Q: The target is a cupin from Spirochaetota.

Target sequence: MTEQYYYKSTTEREFDCVKDDERLIETLSDKGYTVYAIAQKSNQLIPYHEHPSEEMVIVLSGKVRYIVEEEIVDLEEGDIIRVRPHSVHSMIGISENGISNLLLVFI

Starting minibinder: RILEIRDLGLLYILIRERKGKVNAYINYFDEEEGSNPALVISIEVFEEIEKLSKDDESLLEKIIEFSKNSKNIKIII

Predicted complex (target, then binder):
């Protein structure tokens, strides 16, 4: 079985639209997902963990660093990461402005 | 596949077995740099570090020392 730990994309590619926070939330909610809005502080650590749900994070503003297994994945405005079920990952805010605004969905 | 999780405040350790390999995935606080690096090491290396420690504080110190002298992944955040 081929295992891939994550997939990186963009809002344009996944949602075929210009950035619009409310429209993104509506689109995801219409698909049946619970959407969490997160204000991630710079240097705030989400330590290594895993879970059975796929994790989708959309960066609305700011910058975050994911570490998925042993791979560093930096995300900035308009970027999306999809972390595969059971992939071990951690994340930290790295925005120069002190805050990164994210949408978080478990699929 | 997850064998152990330790949350020691300034030190977070996840031990996982996958395809016959057991690794420790570690987040720790580096007070000198004011950062939270990540370290991934084999269970054998982790157990050697653990044997050199007497308590949680000394374990963190040994992990920091190992990370600075290691070619493993270290992420300064």

A: All the structures and binding outcomes here are computed predictions, not measurements.

Q: Call the best design so far the template. Does the binder's A38I mutant bind more tightly than the template?

A: No, less tightly, by prediction. A38, on the binder's fourth strand, rests against target Y48. With isoleucine there is no reliable bound pose, which may mean that a branched side chain does not fit.

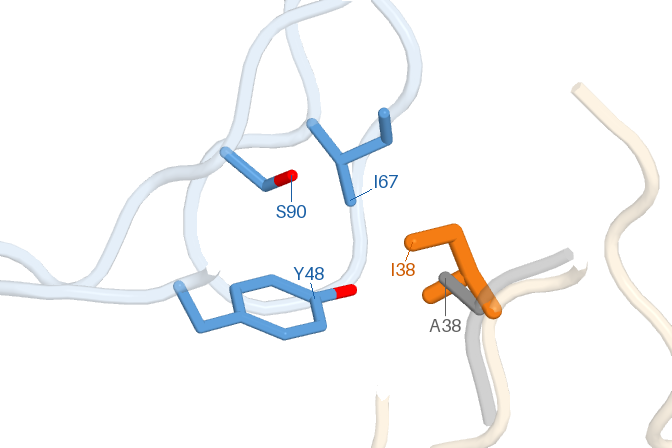
A38I near target Y48, I67 and S90, with the old side chain gray, the new one orange and target residues blue. These views use one predicted model apiece and draw its polar contacts as dashes; a bond that most other predictions lack is treated as absent in the text.

Q: Is the R18F mutant better, worse or a tie?

A: Worse, as modelled. R18, on the second strand, lies against target Y5. Phenylalanine could in principle stack with that tyrosine, but the mutant cannot be placed with confidence. Losing a flexible, charged side chain may be the cost.

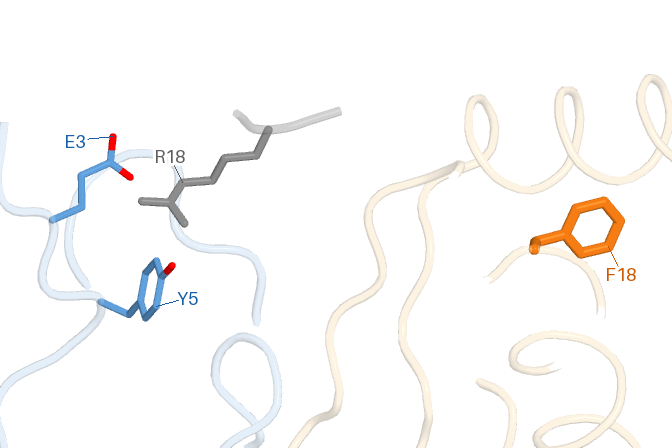
R18F, laid onto the earlier design's pose, near target E3 and Y5.

Q: Would you class N27S as affinity-enhancing, affinity-reducing or neutral?

A: Affinity-reducing, in the prediction. N27, on the third strand, contacts target L45, P47 and Y48 and hydrogen-bonds to the Y48 backbone. The mutant's pose is uncertain, but serine is plausibly too short to do the same job.

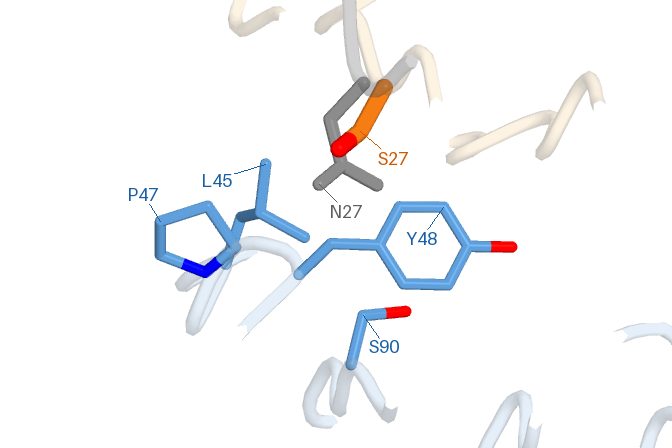
N27S beside target L45, P47, Y48 and S90.

Q: What happens to binding with A38W?

A: It is predicted to weaken. Alanine's contact with target Y48 again gives way to an unreliable pose. Since isoleucine and tryptophan both lose, space here seems limited. The starting design remains the template.

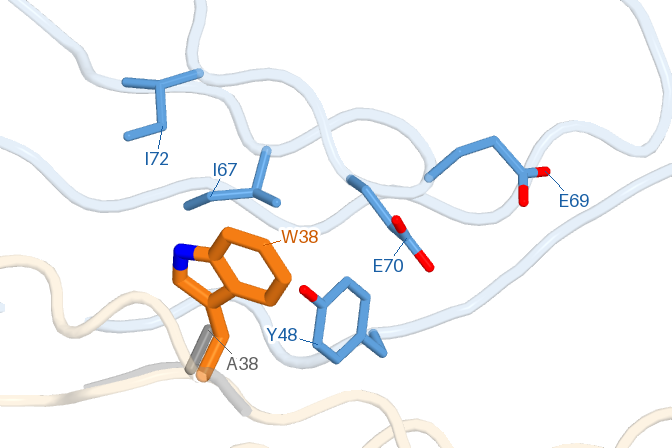
A38W with target Y48, I67, E69, E70 and I72.

Q: Does a mutant with both S35D and I76L bind more tightly?

A: Yes, it is modelled as tighter and becomes the template. Binder position 35 has no lasting target contact before or after. I76 has none either, but L76 settles against target I67, E70 and I72, while binder L14 loses touch with target V88. Leucine's shape may reach the nonpolar isoleucines better, though the pair of edits leaves the credit unassigned.

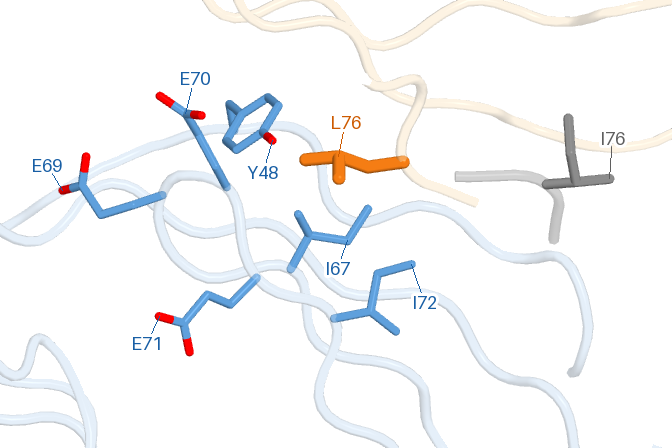
I76L, with the old binder laid onto the new pose, near target I67, E70 and I72.

Q: Better, worse or a tie for N23K?

A: Far better, by prediction, so it is carried forward. N23, on the third strand, makes no consistent contact, whereas K23 forms a salt bridge with target E70. Binder L14 also regains target V88. A long, positive side chain likely suits the acidic loop holding target E69 and E70.

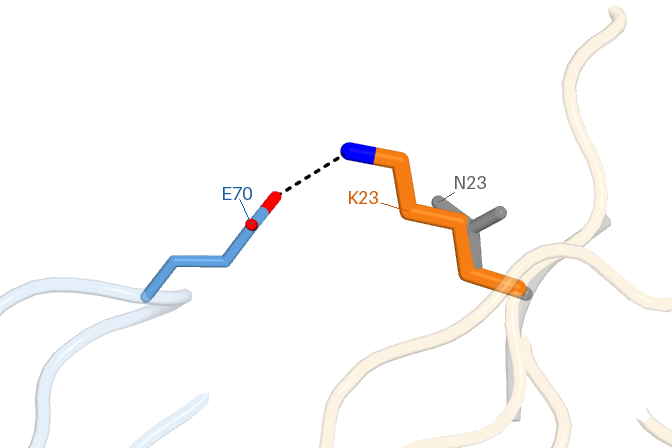
N23K beside target E70.

Q: How would you classify the effect of I26W on affinity?

A: Strongly affinity-reducing, as computed. I26 only grazes target Y48, and the mutant has no dependable pose. Strand side chains alternate sides, so with binder Y25 and N27 facing the target, I26 probably points into the binder's core, where tryptophan could disturb the fold.

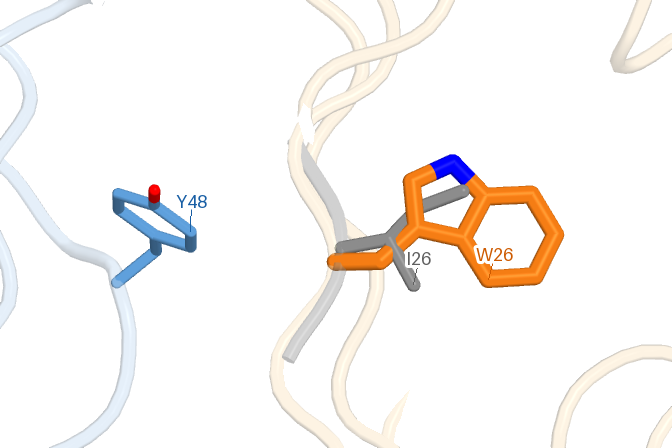
I26W near target Y48.

Q: What happens if we go with N36W?

A: Predicted binding improves, and W36 joins the template. In this binder loop, asparagine contacts target I92, while tryptophan covers both L45 and I92. Binder Y12 also gains target L45, binder L14 gains target H49, and the backbone of binder G34 hydrogen-bonds to target N43. The broad ring probably shields the nonpolar patch from water and helps seat the loop.

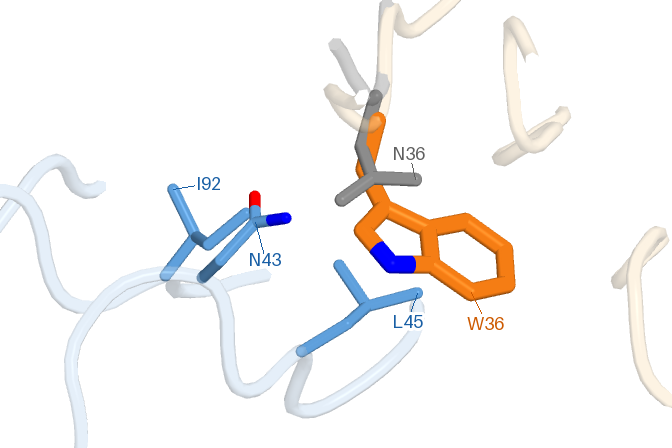
N36W with target N43, L45 and I92.

Q: Does N27H bind more tightly than this template?

A: No, it is expected to bind far less tightly. Histidine keeps target L45 and Y48, but trades P47 and the hydrogen bond to the Y48 backbone for packing and a hydrogen bond with target S90. Binder A38 also loses target Y48. Together with N27S, this suggests that asparagine's amide has just the reach and geometry for that backbone.

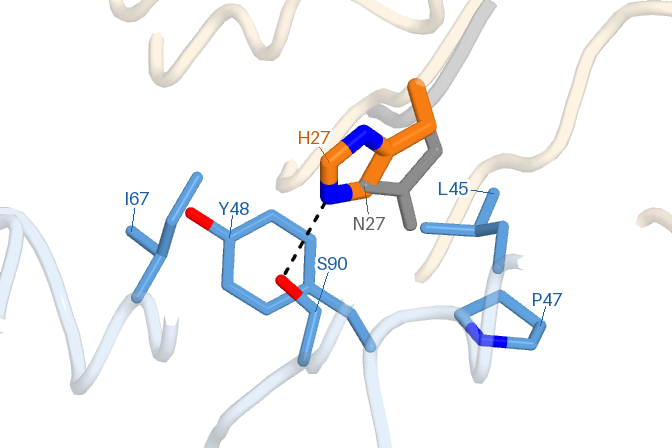
N27H among target L45, P47, Y48, I67 and S90.

Q: Which tag fits W36F: better, worse or tie?

A: Worse, in the prediction. Phenylalanine still meets target L45 and I92, and the mutant even adds a salt bridge from binder R18 to target E69 and a hydrogen bond from binder N27 to target S90. Those contacts do not explain the drop; perhaps the smaller ring buries less of the patch.

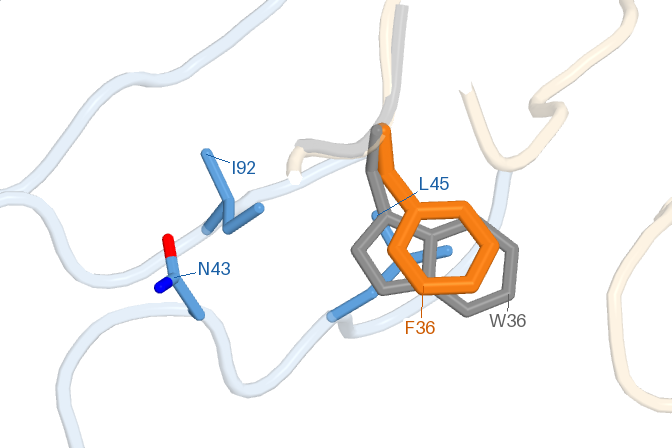
W36F near target N43, L45 and I92.

Q: Is I77K affinity-enhancing, affinity-reducing or neutral?

A: Affinity-enhancing, as modelled, and it enters the template. I77, the binder's last residue, hydrogen-bonds through its backbone to target R65, whereas K77 merely brushes target R65 and I72. Binder R18 also loses its packing with target Y5, binder K23 its salt bridge to target E70, and binder L76 its contact with target I72. None of that accounts for a gain. The target is acidic overall, so added positive charge may help at a distance.

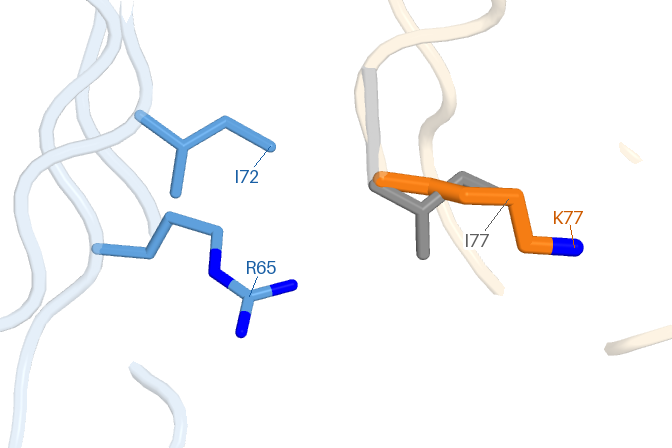
I77K beside target R65 and I72.

Q: What do Y25L and W36S together do to binding?

A: It gets much weaker, by prediction. Y25, on the third strand, lies against target Y48, E69 and V88 and hydrogen-bonds to E69; leucine keeps only Y48 and V88. Where W36 covers target L45 and I92, serine hardly reaches I92.

Binder R16 also loses target V88 and its hydrogen bond to the H86 backbone, and binder G34 loses its bond to target N43. Binder R18 and K23 gain salt bridges to target E69 and E70, and binder L76 regains target I72, without making up the difference. Removing either aromatic ring could be costly, and their shares cannot be separated.

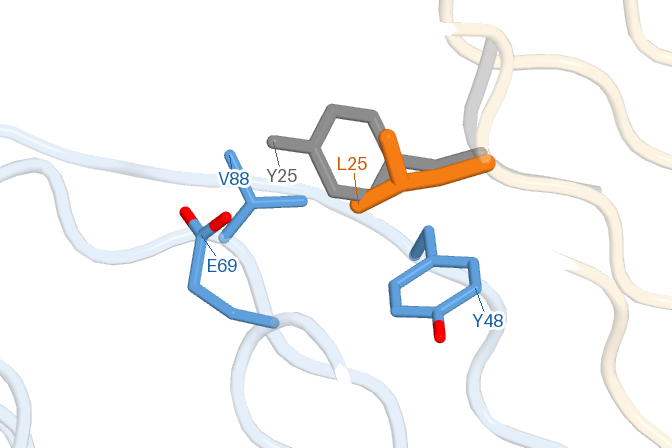
Y25L with target Y48, E69 and V88.

Q: Does L14Q hold the target more tightly than the template?

A: No, far less tightly, as computed. L14, on the second strand, nestles against target Y48, H49 and V88. Glutamine keeps only Y48, adding a hydrogen bond to its backbone, and the pose shifts. Binder R18 takes over from R16 in bonding to target E69 and the H86 backbone and also meets V88, while binder I2 leaves target E50. A polar amide seems a poor replacement for leucine's nonpolar packing.

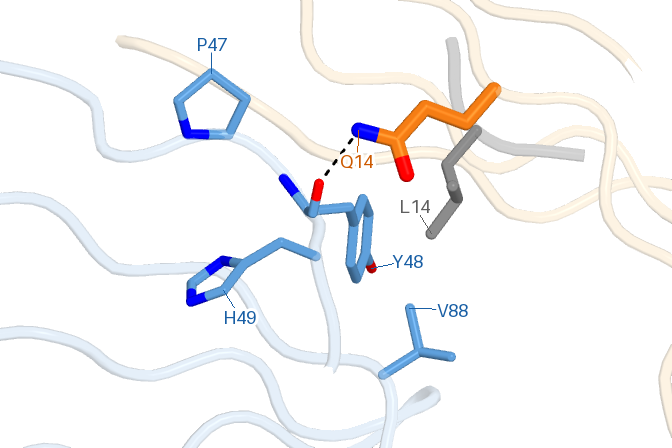
L14Q among target P47, Y48, H49 and V88.

Q: Is V40R with K77L better, worse or a tie?

A: Far worse, in the prediction. V40, on the fourth strand, leans on target E70; arginine keeps that contact and adds salt bridges to target E69 and E70. L77 replaces lysine's faint contacts with a backbone hydrogen bond to target R65, and binder N27 loses target P47. The contacts hardly explain so large a drop, and neither edit can be blamed alone. New salt bridges do not guarantee a better design.

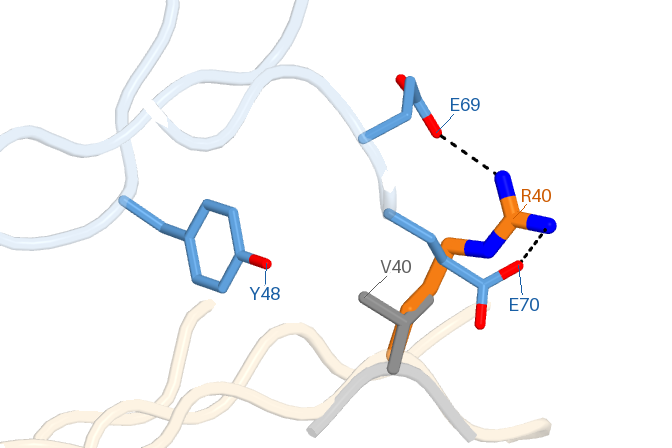
V40R near target Y48, E69 and E70.

Q: Which affinity class does D35E fall into?

A: Neutral, as modelled, so the template keeps D35. Both acids only skim target N43, and the extra length apparently reaches nothing useful.

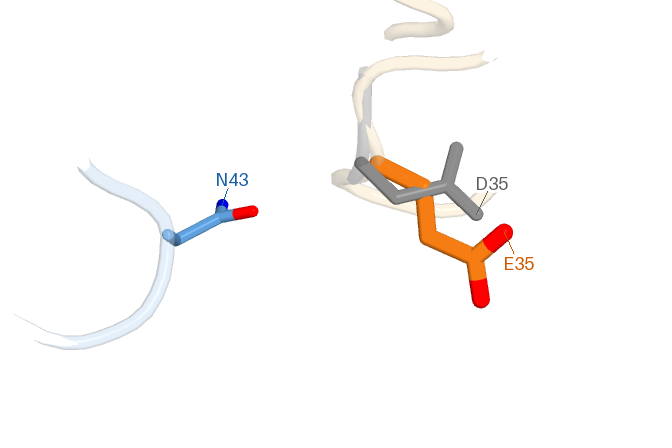
D35E beside target N43.

Q: What happens to binding with K77D?

A: It is expected to weaken. Lysine lightly touches target R65 and I72, and aspartate only brushes R65, forming no salt bridge. Binder K23 recovers its bridge to target E70, while binder N27 loses target P47. Lysine's lead over both isoleucine and aspartate fits a general attraction to the acidic target, though that remains an inference.

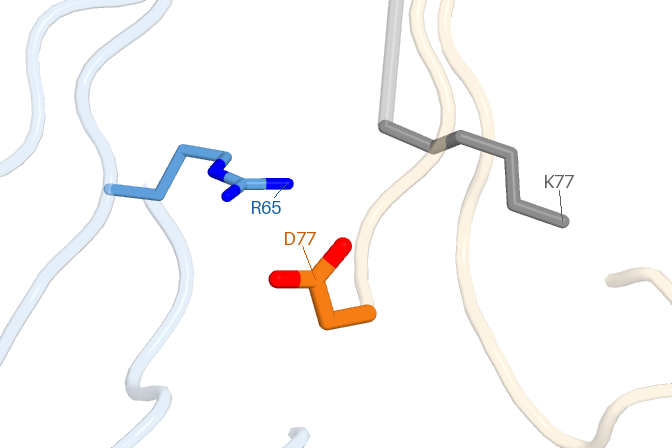
K77D, with the old binder laid onto the new pose, near target R65.

Q: Does L76V bind more tightly than the template?

A: No, less tightly, by prediction. Leucine sits against target I67 and E70, whereas valine meets I72 instead, and binder N27 gains a hydrogen bond to target S90. Valine, like the original isoleucine, branches close to the backbone and may lack leucine's reach toward target I67.

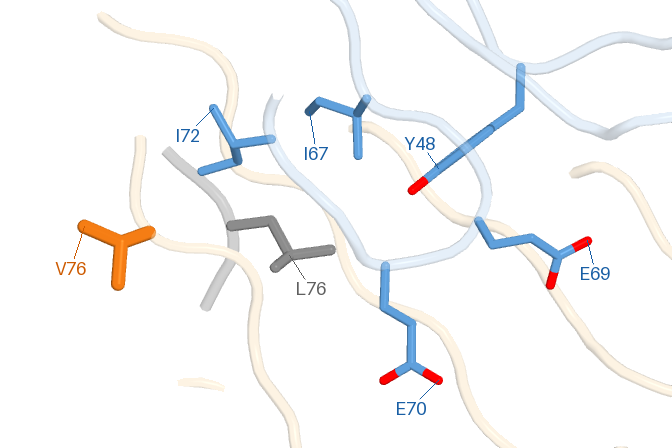
L76V with target Y48, I67, E69, E70 and I72.

Q: And L76R: better, worse or a tie?

A: Worse, as computed. Arginine gives up target I67 and E70 and scarcely meets I72. Binder I75 picks up target I67 and I72, and binder N27 exchanges target P47 for a hydrogen bond to S90. Nonpolar fit seems to matter more here than positive charge.

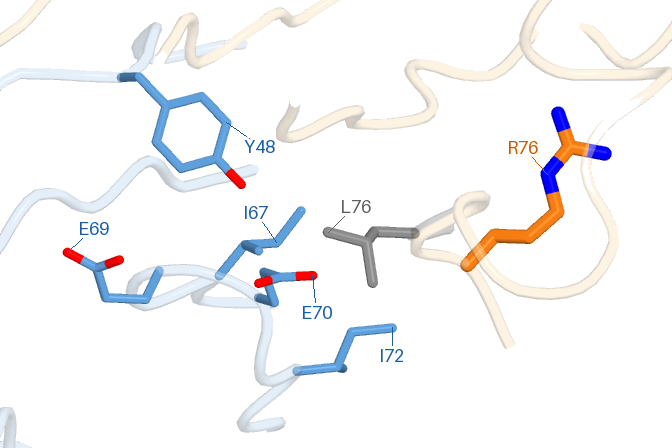
L76R near target Y48, I67, E69, E70 and I72.

Q: Is R18K affinity-enhancing, affinity-reducing or neutral?

A: Neutral, in the prediction, so R18 stays. In this template arginine has only glancing contact with target Y5 and H86, and lysine with Y5. Given the earlier result with phenylalanine, a flexible positive side chain may be all this position needs.

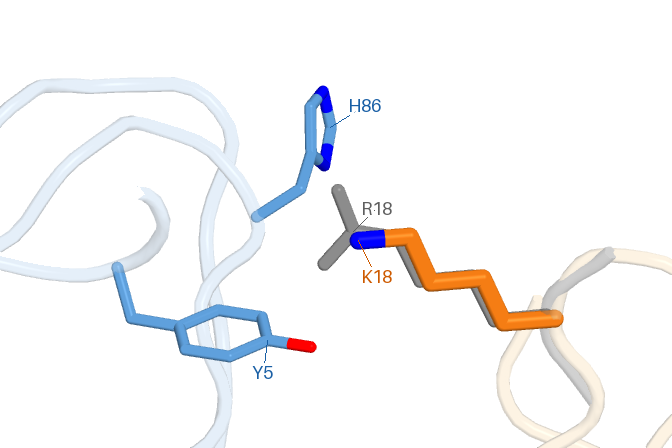
R18K beside target Y5 and H86.

Q: Which design comes out best overall?

A: The template carrying N23K, S35D, N36W, I76L and I77K. It is predicted to bind far better than the start, and its interface is modelled with confidence.

Final sequence: RILEIRDLGLLYILIRERKGKVKAYINYFDEEEGDWPALVISIEVFEEIEKLSKDDESLLEKIIEFSKNSKNIKILK

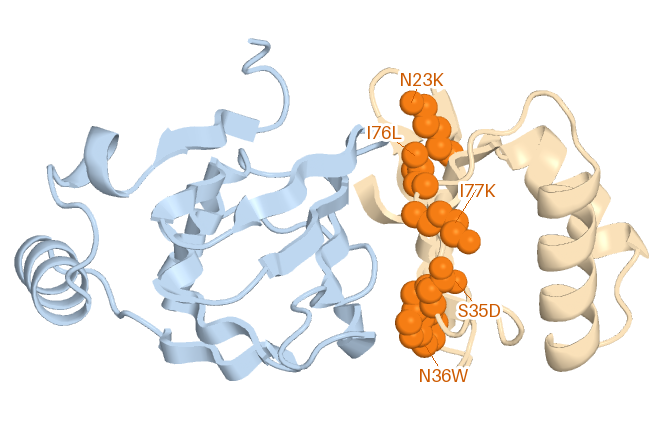
The whole final complex, with the target pale blue, the binder pale orange and side chains that differ from the start as orange spheres.

Q: What does this target want from a binder?

A: The predictions favor a sheet laid across target P47, Y48, H49 and V88. On the binder, that means nonpolar leucine at 14, asparagine at 27 to bond with the target's Y48 backbone, and small alanine at 38. Binder Y25 adds packing and a hydrogen bond to target E69, though it is never edited alone. Binder I2, Y12 and R16 also make contacts, the last through salt bridges to target E50 and E69, but they are never varied.

Around that center, the predictions favor tryptophan at binder position 36 over target L45 and I92, and leucine at 76 against target I67 and E70. They also prefer lysine at binder positions 23 and 77, although neither holds a steady contact in the final design. Binder position 18 accepts arginine or lysine, and 35 either acid.

They disfavor bulk at binder positions 26 and 38, glutamine at 14, phenylalanine at 18, serine or histidine at 27, a smaller residue at 36, valine or arginine at 76, aspartate at 77, and V40R paired with K77L. Where a mutant gains a polar bond but gives up existing packing, the trade is usually a predicted loss.